# Mutating a minibinder against a helix-turn-helix regulator

The starting design was a helical minibinder of 94 residues that could not be placed reliably on its target, a helix-turn-helix transcriptional regulator from Amedibacillus dolichus. No experiment stands behind the structures or binding outcomes described here; all are predictions.

Target sequence: MENFGELIKQAIIEQNLTQREVADRIHVSPQTLSAYVNNRRSPSLQCFIDLVDLLGLQDSLFPPNIIEQLDLDRCNKEYYKMLKYEQKKVILVILRYFVQTNQKEAKASIKTN

Starting binder sequence: SPLIDFGRLAFGFVVLMEMFPDDLDKEDLGSVINQMLSIVEDNPDLFSDEYKEILEKMKEYLEQGDYDSLYEIAKELADILAKDENYREAVRNQ

Backbone model:
């Protein structure tokens, strides 16, 4: 089962959109979008690209950010410095979540041996 | 930018094949390959001859129904583009 449908679903929720709003913007029926979200149908390449553009998924789906891939930590540090305090607080929540997720996966891998 | 437009098609092509390997549409893929060829042919100052060579091979694999080879060479195209300084500069200026 491909993860594209789940990726779209989560992106819609995170951006505080409805599936109907997204379907309207990419010019498909809500039933068609639901089929994509639930991996029942594959989009055409153009529809796929439109979803990626609308939901800002380029960084999630395409090769790692091509802007200086060798120095990802530095780029992130420079962008972080430009954030406001309240935005930094949101980033901290996200970072904590990912670190915890990585730790759970590492423990699960050891435990299943 | 024709480089940015090309990248959307090239990377999207690879990701679509990865996500929907059992539901690939030959006409859809062929149309996208032809769009990429048109961009390359219309912009010879931005794209080396290697791009056309790879796209023509992609066309051949698609016609043969050789989706495994098509996927591998599409990844090669994406890798070449990601390392292309013209493309990298276009992304930075976006």
């Amino acid at each position: 089962m491909e993860n594209f449908g789940e990726l779209i679903k989560q992106a819609i929720i995170e951006q505080n959109l409805t599936q109907r709003e997204v379907a309207d913007r990419i010019h498909v029926s809500p039933q068609t979008l639901s089929a994509y979200v639930n991996n029942r149908r594959s989009p055409s390449l153009q529809c796929f690209i439109d979803l990626v553009d609308l939901l800002g998924l380029q960084d999630s789906l395409f090769p790692p950010n091509i802007i200086e891939q060798l120095d990802l930590d530095r780029c992130n540090k420079e962008y972080y410095k430009m954030l406001k305090y309240e935005q930094k607080k949101v980033i901290l929540v996200i970072l904590r979540y990912f670190v915890q997720t990585n730790q759970k996966e590492a423990k699960a891998s050891i435990k299943t041996n | 930018s024709p480089l940015i437009d090309f990248g959307r098609l090239a990377f999207g092509f690879v990701v679509l094949m990865e996500m929907f390997p059992d539901d690939l549409d030959k006409e859809d893929l062929g149309s996208v390959i032809n769009q990429m060829l048109s961009i390359v042919e219309d912009n010879p100052d931005l794209f080396s001859d290697e791009y056309k060579e790879i796209l023509e091979k992609m066309k051949e694999y698609l016609e043969q129904g050789d989706y495994d080879s098509l996927y591998e060479i599409a990844k090669e195209l994406a890798d070449i583009l990601a390392k292309d300084e013209n493309y990298r500069e276009a992304v930075r200026n976006q």

All mutations were in the binder. Each mutant was made from, and compared with, the running best, initially the starting design.

## F20M

As a result of F20M, predicted affinity decreased. A flexible thioether replaced an aromatic ring in a binder loop, but neither design docked convincingly, so contacts could not explain the loss. The mutation was dropped.

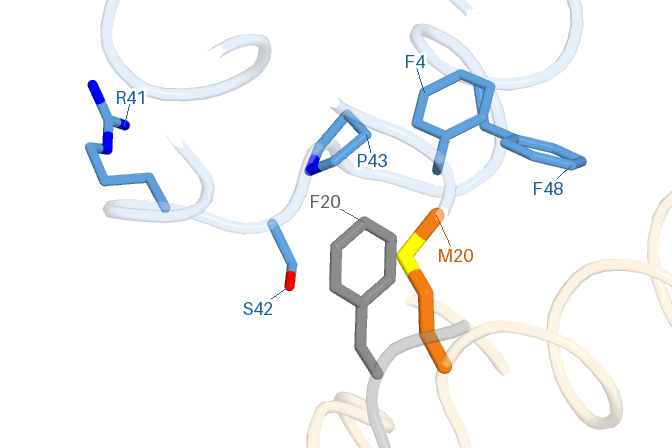
F20M, with the old side chain in gray, the new one in orange, and target residues F4, R41, S42, P43 and F48 in blue. The close-ups each come from a single predicted structure, whose polar contacts are dashed; the text follows the consensus of the predictions, so the two can differ.

## L16E/F20Y

L16E/F20Y, when compared with the running best, produced looser predicted binding and was set aside. It put a charge in place of a helix 1 leucine and added a hydroxyl to the loop's ring. The pose remained uncertain, and the two effects could not be separated.

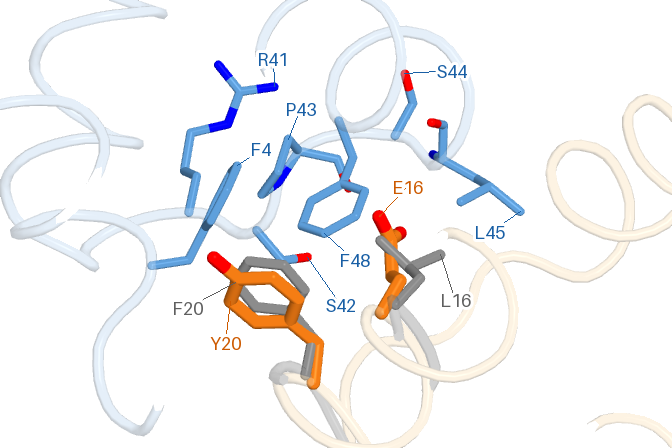
L16E/F20Y beside target residues including F4, P43, L45 and F48.

## P21G/D23Q

The computed binding outcome for P21G/D23Q was a loss. The loop gave up a rigid proline and a negative charge without finding a dependable placement, and both original residues were kept.

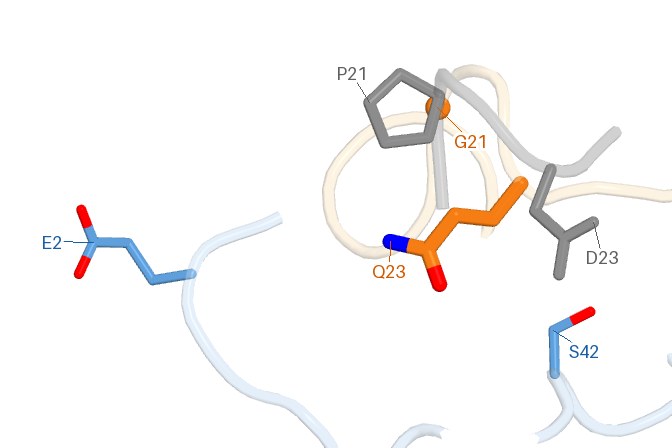
P21G/D23Q with target residues E2 and S42.

## F11L/M19K

In our computational screen, F11L/M19K was predicted to weaken binding and was discarded. Both mutations reduced the hydrophobic surface of helix 1, a possible cause that the unresolved interface could not confirm.

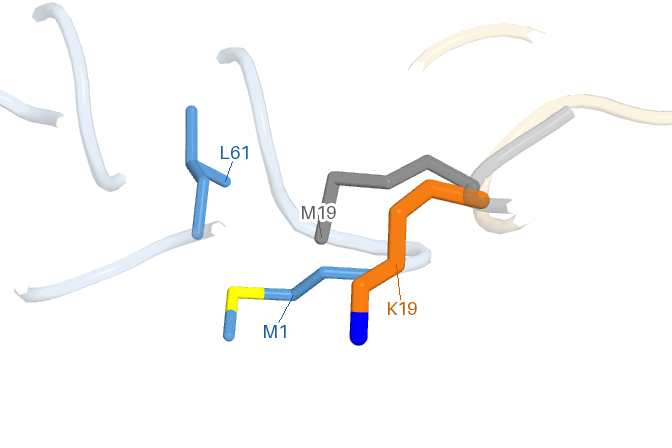
M19K near target M1 and L61, with the old binder superimposed on the new pose.

## D28T

Once D28T was in the sequence, predicted affinity was lower. A neutral, branched side chain replaced a carboxylate in helix 2, with no trustworthy contacts to interpret. The aspartate stayed.

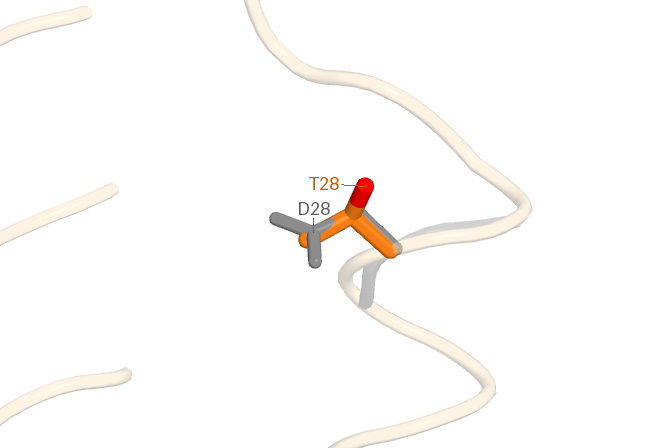
D28T, with the old binder superimposed on the new pose and no target residue near enough to draw.

## D28N

As a result of D28N, modelled affinity decreased, and the aspartate again stayed. Asparagine has nearly the same shape but no charge, so the carboxylate may have mattered, although the pose was too uncertain to show how.

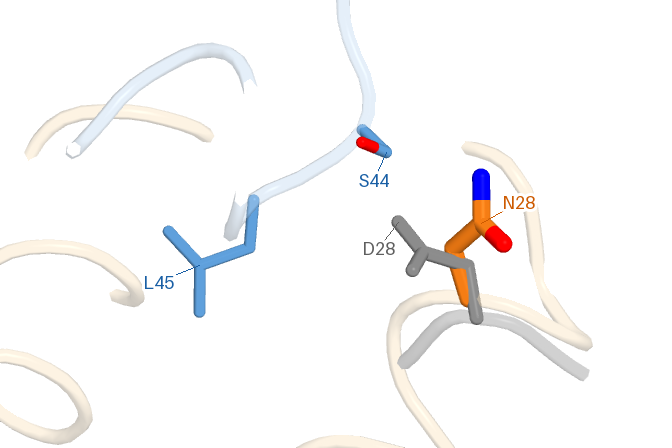
D28N with target residues S44 and L45.

## F20W/D28S

Compared with the running best, F20W/D28S produced looser predicted binding and was dropped. It enlarged the loop's ring and put a small hydroxyl side chain in helix 2. Docking remained ambiguous, and neither mutation could be blamed alone.

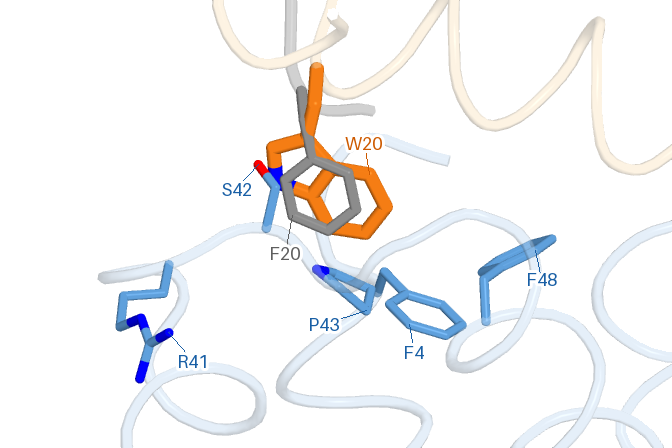
F20W among target residues F4, R41, S42, P43 and F48.

## F20L/R92F

For F20L/R92F, the predicted binding outcome was a loss. The loop residue remained hydrophobic but lost its ring, while helix 5 traded a charge for an aromatic group. No clear interface emerged to explain the result, and neither was kept.

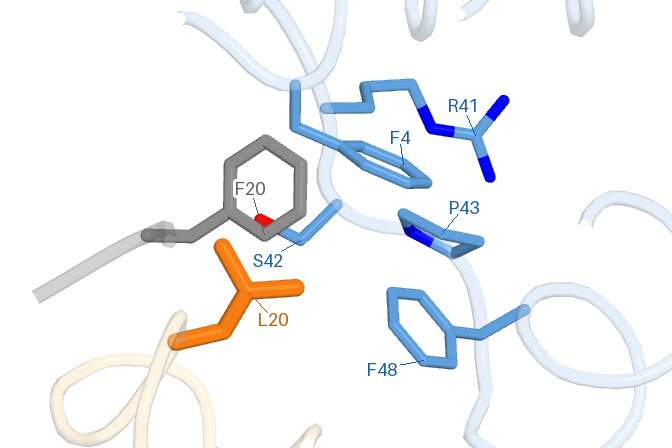
F20L among target residues F4, R41, S42, P43 and F48.

## R88I

R88I was predicted to leave binding about unchanged. A hydrophobic residue in place of this helix 5 arginine did not settle the pose, and the starting design remained the running best.

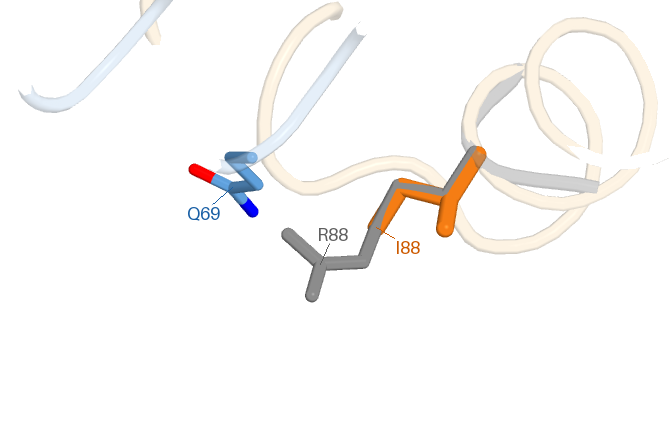
R88I near target Q69, with the old binder superimposed on the new pose.

## V15P

Once V15P was in the sequence, predicted affinity was higher, and this mutant became the running best. The binder now took a well-defined position, with P15 in helix 1 resting against target F48 and L61.

Proline is usually unwelcome within a helix because it lacks a backbone hydrogen-bond donor. Here its compact nonpolar ring may have suited the two hydrophobic target side chains, or it may have bent the helix into a better fit.

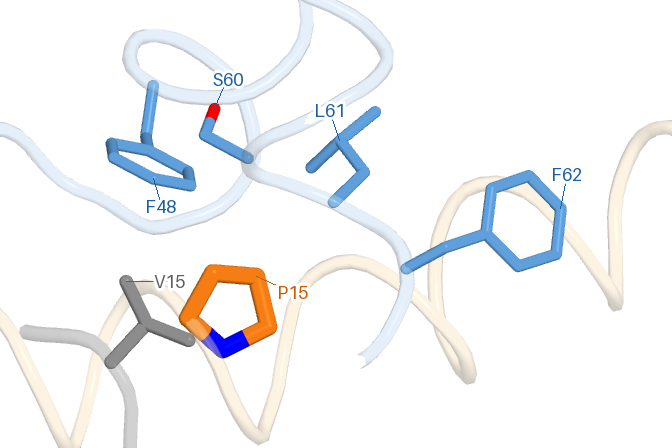
V15P with target residues F48, S60, L61 and F62.

## K83Q/Y87L

As a result of K83Q/Y87L, computed affinity decreased, and the pair was discarded. Neither binder K83 in helix 4 nor Y87 in helix 5 had made consistent contact with the target, yet the pose became uncertain. Direct contacts did not explain this.

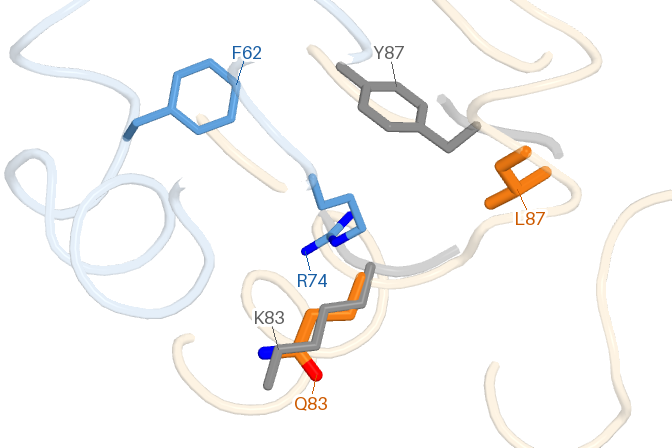
K83Q/Y87L near target F62 and R74, with the mutant superimposed on the earlier design's pose.

## G12I/P15A

G12I/P15A produced looser predicted binding than the running best and was not kept. Binder G12 in helix 1 had only grazed target L45, F48 and I49, while binder P15 had lain against target F48 and L61. The mutant no longer docked reliably. Branched isoleucine may have crowded the interface, or alanine may have failed to reproduce the shape set by proline.

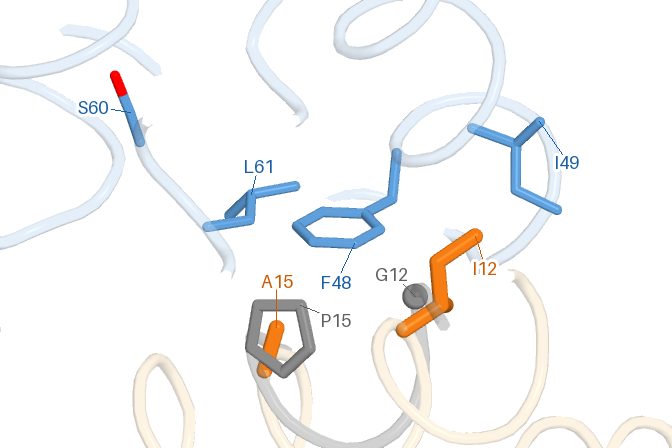
G12I/P15A with target residues F48, I49, S60 and L61.

## P15V/D28M

The predicted binding outcome for P15V/D28M was a large loss, so the running best stood. Binder D28 had sat against target S44 and hydrogen-bonded to the backbone of target L45, a role for which methionine is poorly equipped. The mutant also gave up the proline that met target F48 and L61, and its placement became unclear. The earlier single mutants suggested that both changes contributed.

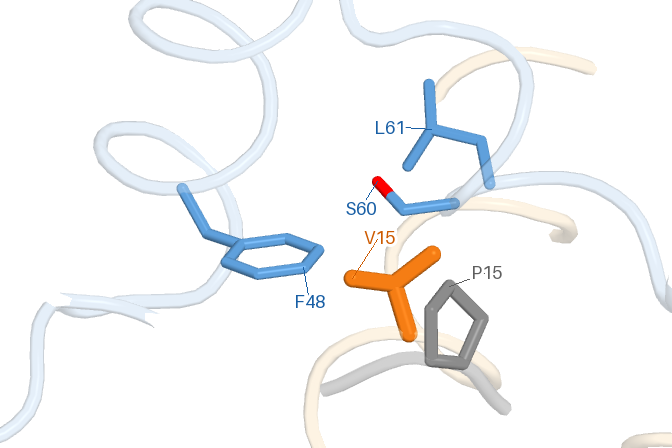
P15V near target F48, S60 and L61, with the mutant superimposed on the earlier design's pose.

## G12N/A82V

In the screen, G12N/A82V was predicted to strengthen binding, and both mutations joined V15P in the running best. Where glycine had made only glancing contact, binder N12 lay against target F48, I49 and F62. In helix 4, binder A82 had lacked a steady partner, whereas V82 reached target I66, Q69 and L70.

Both larger side chains plausibly filled space along a mostly hydrophobic surface, though their contributions were not isolated. The gain came even though binder R8 lost its packing against target I49.

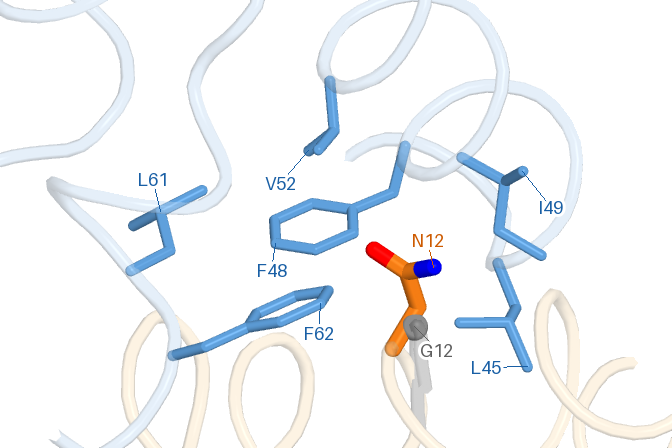
G12N with target residues including F48, I49 and F62.

## F20S/A78D

With F20S/A78D in the sequence, predicted affinity was far lower, and the mutant was dropped. Binder F20 had nestled among target F4, S42, P43 and F48, and binder A78 in helix 4 had brushed target I66. Afterwards no dependable pose remained. Serine probably could not fill the ring's place, and aspartate may have brought a charge too near a nonpolar side chain; either could account for the loss.

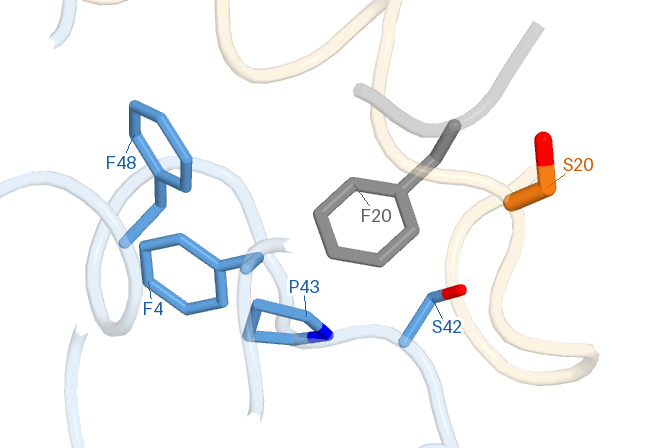
F20S near target F4, S42, P43 and F48, with the mutant superimposed on the earlier design's pose.

## A78P/Y87H

As a result of A78P/Y87H, modelled affinity decreased sharply, and neither mutation was retained. In the running best, binder Y87 leaned on target L70 and binder A78 lightly touched target I66, but the mutant could not be placed with confidence. Proline may have disrupted helix 4, and the smaller, more polar histidine may have covered the leucine less well.

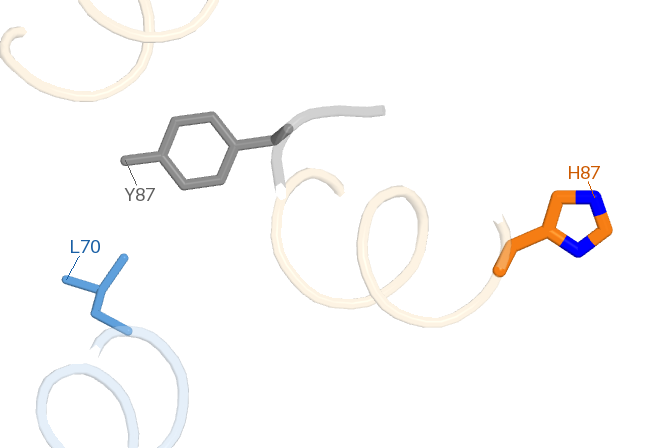
Y87H near target L70, with the mutant superimposed on the earlier design's pose.

## L16Y/R88Q

Compared with the running best, L16Y/R88Q produced far tighter predicted binding, and both mutations were carried forward. Binder L16 had contacted target L45 and F48. Y16 kept those partners, extended to target S44 and hydrogen-bonded to the backbone of target P43. Binder R88 had skimmed target Q69 and L72, and Q88 skimmed only Q69.

Elsewhere, binder R8 regained its packing with target I49, binder D28 settled against target L45, and binder Q35 formed a hydrogen bond to target Q46. Tyrosine, offering a ring to nonpolar side chains and a hydroxyl to nearby backbone, seemed the likelier source of the gain, but it was never tested alone.

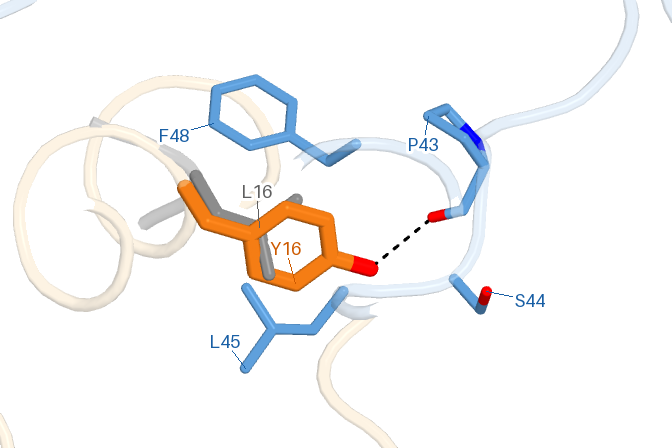
L16Y with target residues P43, S44, L45 and F48.

## G12N/V15P/L16Y/A82V/R88Q

The best design overall carried G12N/V15P/L16Y/A82V/R88Q. It was predicted to bind far better than the starting design, through a confidently modelled interface.

Final binder sequence: SPLIDFGRLAFNFVPYMEMFPDDLDKEDLGSVINQMLSIVEDNPDLFSDEYKEILEKMKEYLEQGDYDSLYEIAKELADILVKDENYQEAVRNQ

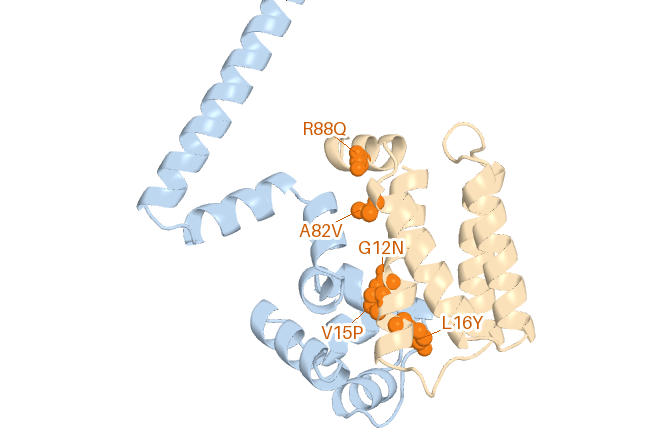
The whole final complex, with the target in pale blue, the binder in pale orange and the side chains that differ from the start as orange spheres.

The predictions favored a binder whose helix 1 covered the hydrophobic target surface of L45, F48, I49, L61 and F62. On the binder, this meant proline at position 15, the only gain traced to a single mutation, along with a modestly sized asparagine at 12 and a hydrogen-bonding aromatic at 16. Binder F11, F13, M19, L29 and V32 extended the nonpolar contact, while binder V82 and Y87 covered a second patch formed by target I66, Q69 and L70.

Around this core, the models favored phenylalanine at binder position 20, against target F4 and F48, and aspartate at binder position 28, bonded to the backbone of target L45. Every mutant that replaced either fared worse. Binder R8 formed salt bridges with target D50 and D53, and binder D23 and Q35 hydrogen-bonded to target S42 and Q46, respectively.

The predictions argued against giving up binder P15, F20 or the carboxylate of D28. More tentatively, because these mutations came in pairs, they disfavored charges at binder positions 16, 19 and 78, isoleucine at 12, proline at 78, and smaller replacements for binder F11 or Y87.